# A Nanobody Against a DUF4142 Domain

The nanobody covered a patch where two helical segments, the loop between them and a neighbouring proline-bearing loop came together. This surface, on a DUF4142 domain-containing protein from Hyphomicrobiales, mixed nonpolar side chains with lysines and exposed backbone.

Target sequence: MTSIALCRRNIFIGGAATAAMTALASVSASVSAWADEPPDDYCQQTLKFDLFSCDISKLAAKKAVHPVVYKFAELESEEAHAIAGVLLKTGASTPERPDTLSQTVETLKRMDPGPAFDLAYIEHQIDNHKSLLKVQKREVDDASPQGVQKTVATVLVPLIASHLDMLHTAHTDLAF

Starting nanobody: EVQLVESGGGLVQAGGSLRLSCVASGITIGSRKVAWYRQPPGNERDWVATIDKGDTFYADSVKGRFTVSRDNAKNTLYLQMNSLEPEDTATYYCWDGKDNIWGQGTLVTVSS

Predicted starting complex, target first:
């Protein structure tokens, strides 16, 4: 199995697909549990950064002391949760978290509430949103046909850009 | 109309104590995240103390000297300030996290 098309799964309307796919599916059923993932899977990359943002925002909703950081974290956790819900309903699976992102979550968990936490959260969110924006822009620019992924990415580009503007403004306030 | 109104500020000698009050109307502060901030003259607004449900948190500069509490029956947030120092001179504001509402502030002046 060469690729996992997680976010582009379609609901089949019965009957017509059965005859041709059944024969091919039975041959490929012996295909490896080592099934690969595409290197540039939009849903996996989006879910990776989105779920990370959701988790650190849940921490910040408890720990943040700057009003802007608290409100951003509260809203971001809700938005990130909703984005993940949309993508998972297309049949995507939750990606494994890279060690570097897992280490960041653990670092933020160990920090006490206060200005140092707020700054660390905002800096990590800026980096994460920049990476997430790249994933969305690449999907928008891809030559593939319009579909659910490209539609989601099209909406997310301006949303993430707006979040980055808010995050940079908060960072300026916190750094001084 | 939703309002937070601070009171209890004034002039106090170093080493003295004050209790600030923040009375809420139009909202119930109950188990909300609510907090005190202060703005020293010519400086930016700094976090002082937070109460969120049963948990309290304090800025390092006030830990051990200030106590945040609330009285749900009076819908009021308090800040008890002990061992006041001239560096505590500021306008003190209360804030409600859920609705992002600020009070008008109350001035505390600590003279040496």
């Amino acid at each position: 199995m060469t690729s996992i098309a997680l976010c582009r799964r379609n609901i089949f309307i019965g009957g017509a697909a059965t005859a041709a796919m059944t024969a091919l599916a039975s041959v490929s059923a012996s295909v490896s549990a080592w099934a690969d993932e595409p290197p540039d899977d939009y849903c996996q990359q989006t879910l990776k950064f989105d779920l990370f943002s959701c988790d650190i925002s849940k921490l910040a909703a408890k720990k943040a002391v700057h009003p802007v950081v608290y409100k951003f974290a509260e809203l971001e956790s809700e938005e990130a949760h909703a984005i993940a819900g949309v993508l998972l309903k297309t049949g995507a699976s939750t990606p494994e978290r890279p060690d570097t992102l897992s280490q960041t979550v653990e670092t933020l968990k160990r920090m006490d509430p206060g200005p140092a936490f707020d700054l660390a959260y905002i800096e990590h969110q800026i980096d994460n949103h920049k990476s997430l924006l790249k994933v969305q822009k690449r999907e928008v620019d891809d030559a593939s046909p319009q579909g659910v992924q490209k539609t989601v990415a099209t909406v997310l580009v301006p949303l993430i850009a707006s979040h980055l503007d808010m995050l940079h403004t908060a960072h300026t306030d916190l750094a001084f | 109309e939703v309002q937070l109104v601070e009171s209890g500020g004034g002039l106090v000698q170093a080493g003295g104590s004050l209790r600030l009050s923040c009375v809420a109307s139009g909202i119930t502060i109950g188990s909300r995240k609510v907090a005190w901030y202060r703005q020293p003259p010519g400086n930016e607004r700094d976090w002082v103390a937070t109460i969120d449900k049963g948990d309290t948190f304090y800025a390092d500069s006030v830990k051990g000297r200030f106590t945040v509490s609330r009285d749900n029956a009076k819908n009021t947030l308090y800040l008890q300030m002990n061992s006041l120092e001239p560096e505590d001179t500021a306008t003190y504001y209360c804030w409600d996290g859920k609705d992002n509402i600020w009070g008008q502030g109350t001035l505390v002046t600590v003279s040496s």

All structures and outcomes were computed, so statements about binding are a model's predictions and not measurements. Residues are numbered sequentially along each chain, without an antibody numbering scheme. Each mutant was made from the best design so far and compared with it.

## The helical face and the neighbouring loop

The first mutation, W95→I, replaced a CDR3 tryptophan that rested against target P67 and Y70. Predicted affinity fell sharply, and the mutant could not be placed reliably on the target. In this setting, the smaller, β-branched isoleucine probably fitted poorly against the target's rings.

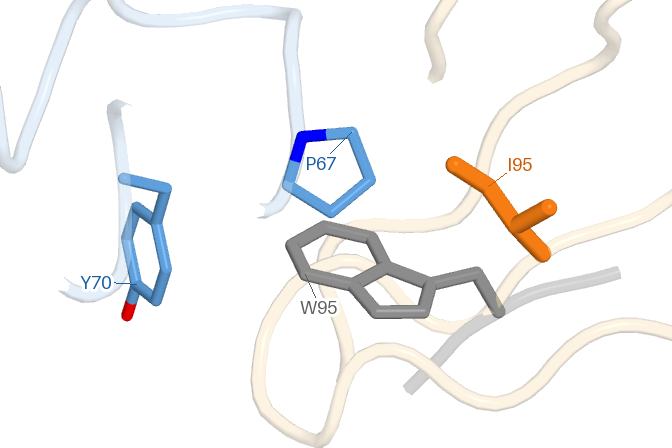
W95→I beside target P67 and Y70, with the old side chain gray, the new one orange and target residues blue. In every panel, a dashed line is a polar contact in that particular model; the text follows the consensus of the predictions, so the two can differ.

In CDR2, F57→M exchanged the phenylalanine lying against target P113 for methionine. The change was predicted to be tolerated, but brought no gain and was not kept. M57 still touched P113, although binder W47 lost contact with target G114. A flexible nonpolar chain could apparently stand in for the ring.

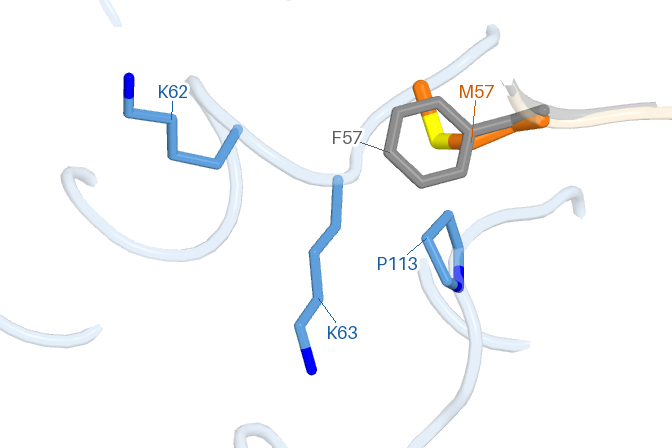
F57→M with target K62, K63 and P113.

K33→M altered a CDR1 lysine that hydrogen-bonded to the backbone of target A64 and leaned on Y70. A large fall in predicted affinity followed, leaving no dependable model of the complex. Methionine resembles the stem of lysine but lacks its amino group, which suggested that the charged, hydrogen-bonding tip mattered.

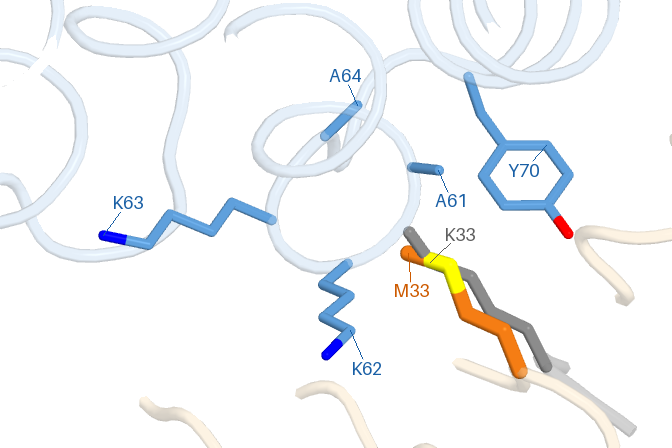
K33→M with target A61 through A64 and Y70.

K33→G removed the same side chain, which had reached target A64 and Y70, altogether. This was predicted to be severely damaging. The binding arrangement became uncertain, plausibly because glycine supplied neither the polar tip nor the nonpolar stem.

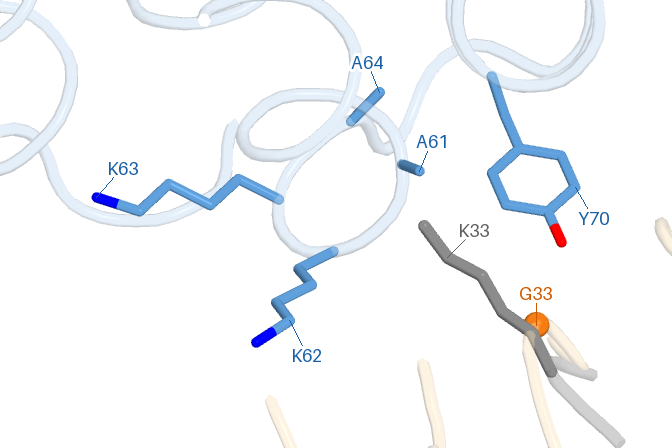
K33→G laid onto the earlier design's pose, with target A61 through A64 and Y70.

Back in CDR3, K98→Y changed a residue whose backbone hydrogen-bonded to target K71. Predicted affinity fell, and no trustworthy placement emerged. The original contact did not explain this, since tyrosine retains the same backbone groups.

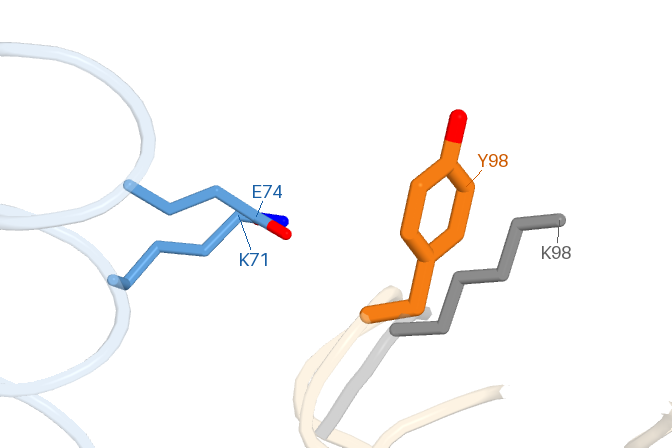
K98→Y near target K71 and E74.

The double mutant K33→M/K98→E altered both the lysine reaching target A64 and Y70 and the one whose backbone met target K71. Predicted affinity dropped steeply, with no reliable contacts to inspect. K33→M had produced a large fall by itself, so the effect of reversing the charge at position 98 remained unknown.

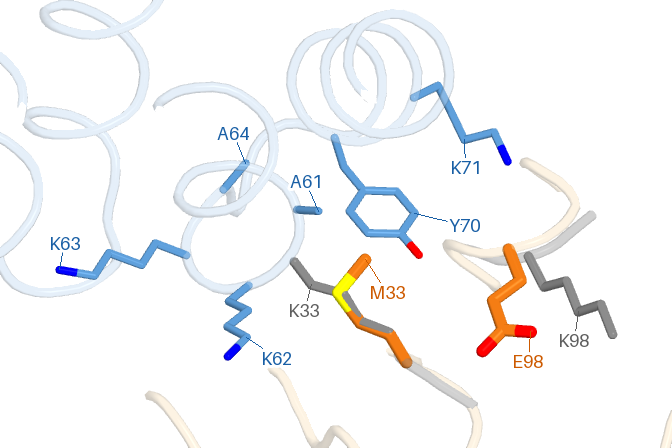
K33→M/K98→E superimposed on the earlier design's pose, with target A61 through A64, Y70 and K71.

K33→R/F57→D kept a positive charge beside target A64 and Y70 while replacing the ring on target P113 with an acid. The pair was predicted to be damaging, and its position on the target was unclear. Arginine may have been too bulky, or aspartate ill suited to a nonpolar proline; neither was tested alone.

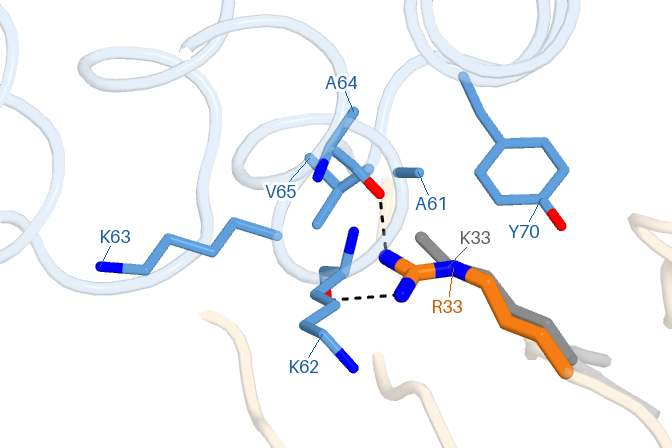
K33→R with target A61 through V65 and Y70.

## CDR3 and the surface around target P67

W95→M/N100→D changed the tryptophan on target P67 and Y70 together with the asparagine against target K71. Predicted affinity fell a long way, and the complex could not be modelled with confidence. Aspartate might in principle pair with K71, but any such attraction was apparently too little to offset the costs of the combination.

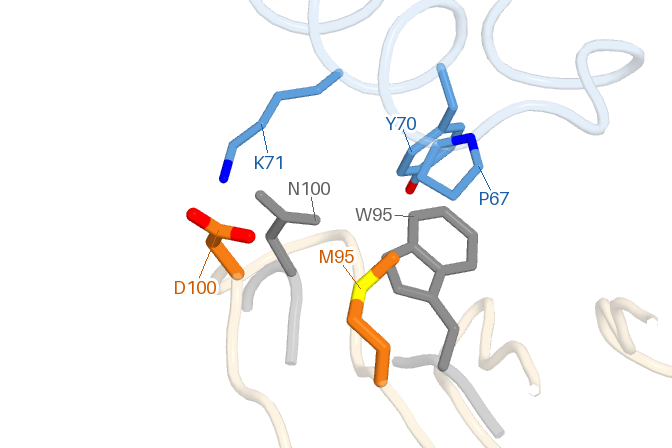
W95→M/N100→D with target P67, Y70 and K71.

N100→L made the asparagine beside target K71 nonpolar. Predicted affinity held about level, and the starting nanobody remained the best design so far. Leucine touched target P67 instead of K71, perhaps trading one modest contact for another.

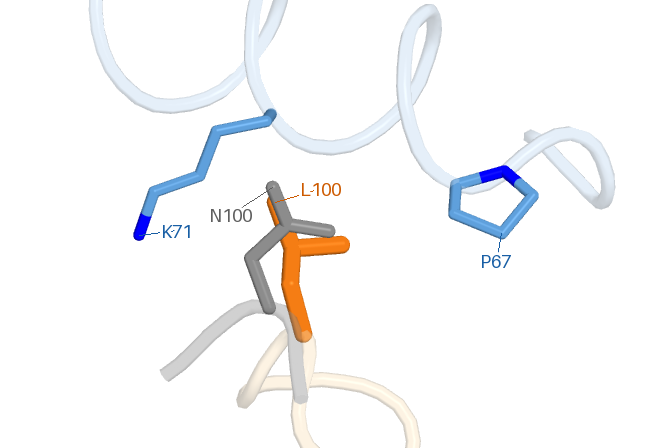
N100→L with target P67 and K71.

G97→Y put a large aromatic side chain where glycine had only grazed target Y70 and K71. Predicted affinity rose, and this mutant became the best design so far. Y97 lay against Y70, while binder W95 and K33 both lost contact with that ring. K33 also gave up its hydrogen bond to target A64 and was bonded to the backbone of K62. The new aromatic contact probably outweighed the losses, and replacing glycine may also have stiffened the loop.

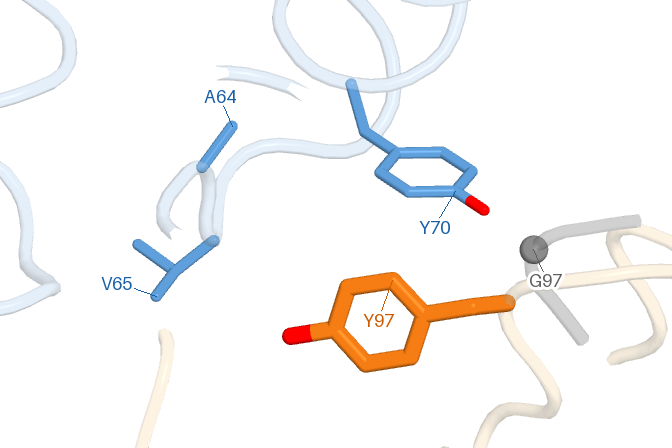
G97→Y with target A64, V65 and Y70.

## CDR2 and the loop around target V65

With Y97 carried forward, T50→I/F57→L changed a threonine that lightly brushed target V65 and the phenylalanine on target P113. The combination was predicted to be strongly damaging and gave no credible binding arrangement. Both new residues were nonpolar, so poor shape or loss of the threonine hydroxyl may have been responsible, but their effects could not be separated.

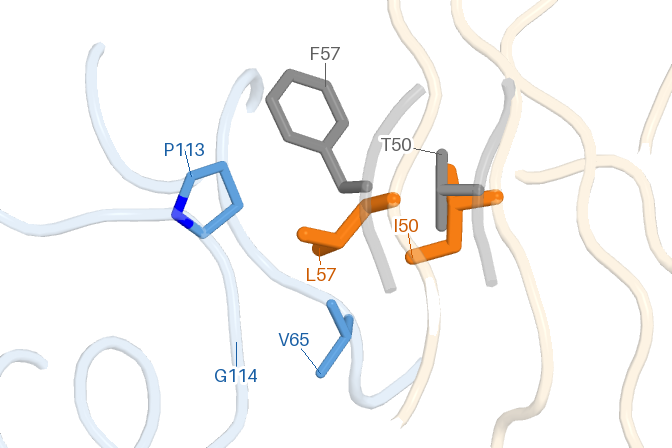
T50→I/F57→L with target V65, P113 and G114.

K33→S/T50→V shortened the lysine now bonded to the backbone of target K62 and replaced the threonine at the edge of target V65. Predicted affinity fell markedly, and the new contacts were uncertain. Serine was probably too short to reach the target backbone, consistent with the earlier losses at position 33, although valine may have contributed.

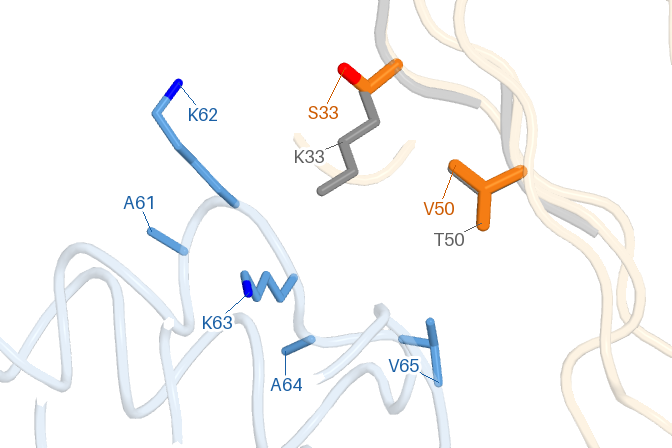
K33→S/T50→V laid onto the earlier design's pose, with target A61 through V65.

## The side chains around target Y70

Y97→D substituted a small acid for the tyrosine resting on target Y70. The result was a steep loss of predicted affinity, with no convincing placement of the nanobody. Aspartate offers little nonpolar surface and is costly to withdraw from water, so it probably could not replace the contact between rings.

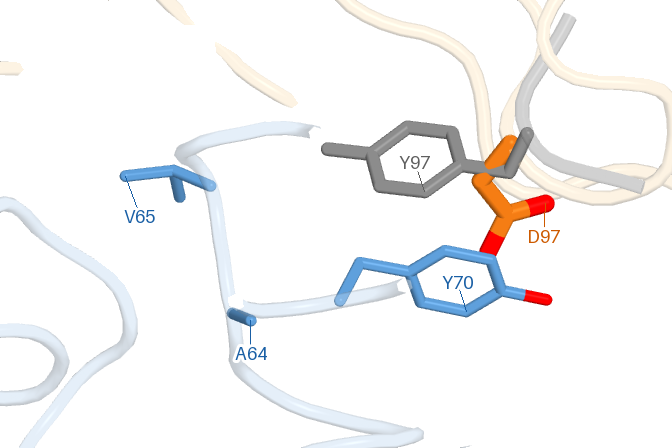
Y97→D with target A64, V65 and Y70.

T50→K/Y97→W introduced a charge where threonine had skimmed target V65 and enlarged the ring touching target Y70. This mutant was predicted to be highly damaging, and its interface could not be defined. Lysine may have been unwelcome beside valine, or tryptophan too large. Every mutant at position 50 had fared badly, but each carried a second mutation.

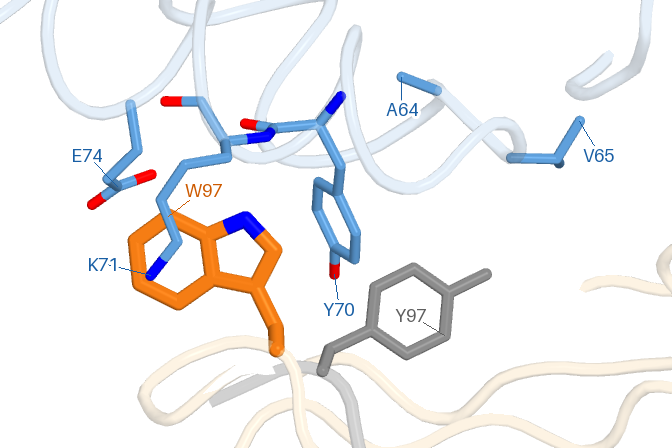
Y97→W with target A64, V65, Y70, K71 and E74.

V34→L/W95→L changed a CDR1 valine that had no persistent target contact and the tryptophan that still lay on target P67. Predicted affinity rose greatly, and both mutations were kept. L95 preserved the P67 contact, while L34 likewise made no lasting contact. Binder K33 regained its hydrogen bond to the backbone of target A64 and its contact with Y70, and binder Y97 gained a hydrogen bond to the backbone of target V65.

The smaller residue at 95 may have given K33 and Y97 room to settle, or L34 may have adjusted the nanobody from within; neither could be credited alone. The contrast with W95→I could have reflected leucine's different branching or the presence of Y97 and L34.

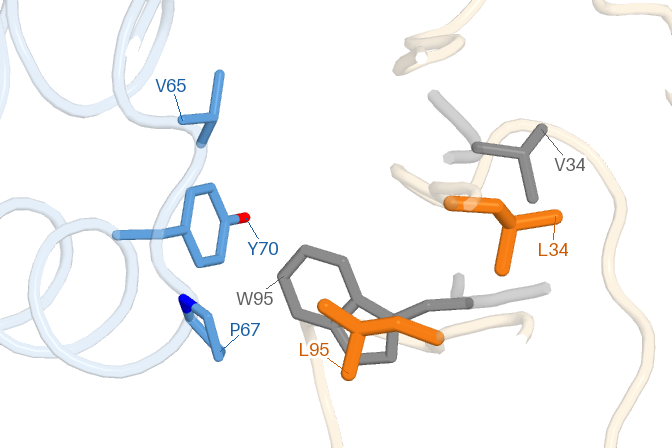
V34→L/W95→L with target V65, P67 and Y70.

## The interface as a whole

The best design overall carried V34→L/W95→L/G97→Y. Its predicted affinity was far above that of the starting nanobody, although its interface was modelled with only moderate confidence.

Final nanobody: EVQLVESGGGLVQAGGSLRLSCVASGITIGSRKLAWYRQPPGNERDWVATIDKGDTFYADSVKGRFTVSRDNAKNTLYLQMNSLEPEDTATYYCLDYKDNIWGQGTLVTVSS

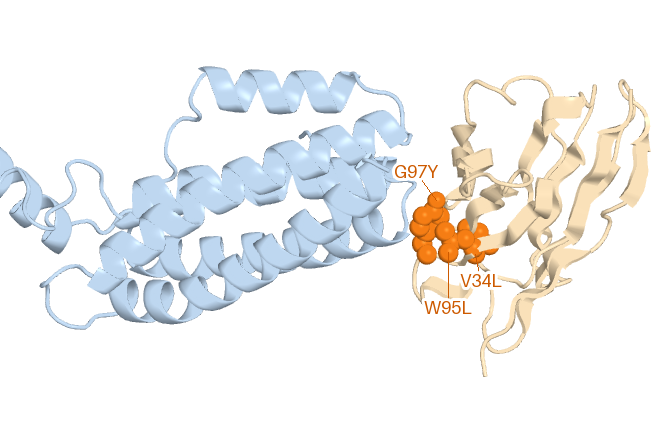
The final complex, with the target pale blue, the binder pale orange and the side chains that differ from the start as orange spheres.

The predictions favored a binder that hydrogen-bonded to the target backbone at A61, A64 and V65 while covering the side chains of V65, P67 and Y70. Lysine at binder position 33 and tyrosine at 97 each did both jobs. Alongside Y97 and L34, a medium-sized nonpolar leucine at 95 was enough to cover target P67. Position 57 accepted phenylalanine or methionine against target P113, and position 100 tolerated leucine. The backbone of binder K98 bonded to target K71. In the framework, Y37 bonded to the backbone of target V65 and W47 covered V65, G114 and P115, though neither was varied.

The predictions disfavored replacing K33, putting aspartate at 97 or tyrosine at 98 and, in the starting nanobody, isoleucine at 95. They argued less directly against changing T50 or placing an acid at 57, since those mutations appeared only in pairs.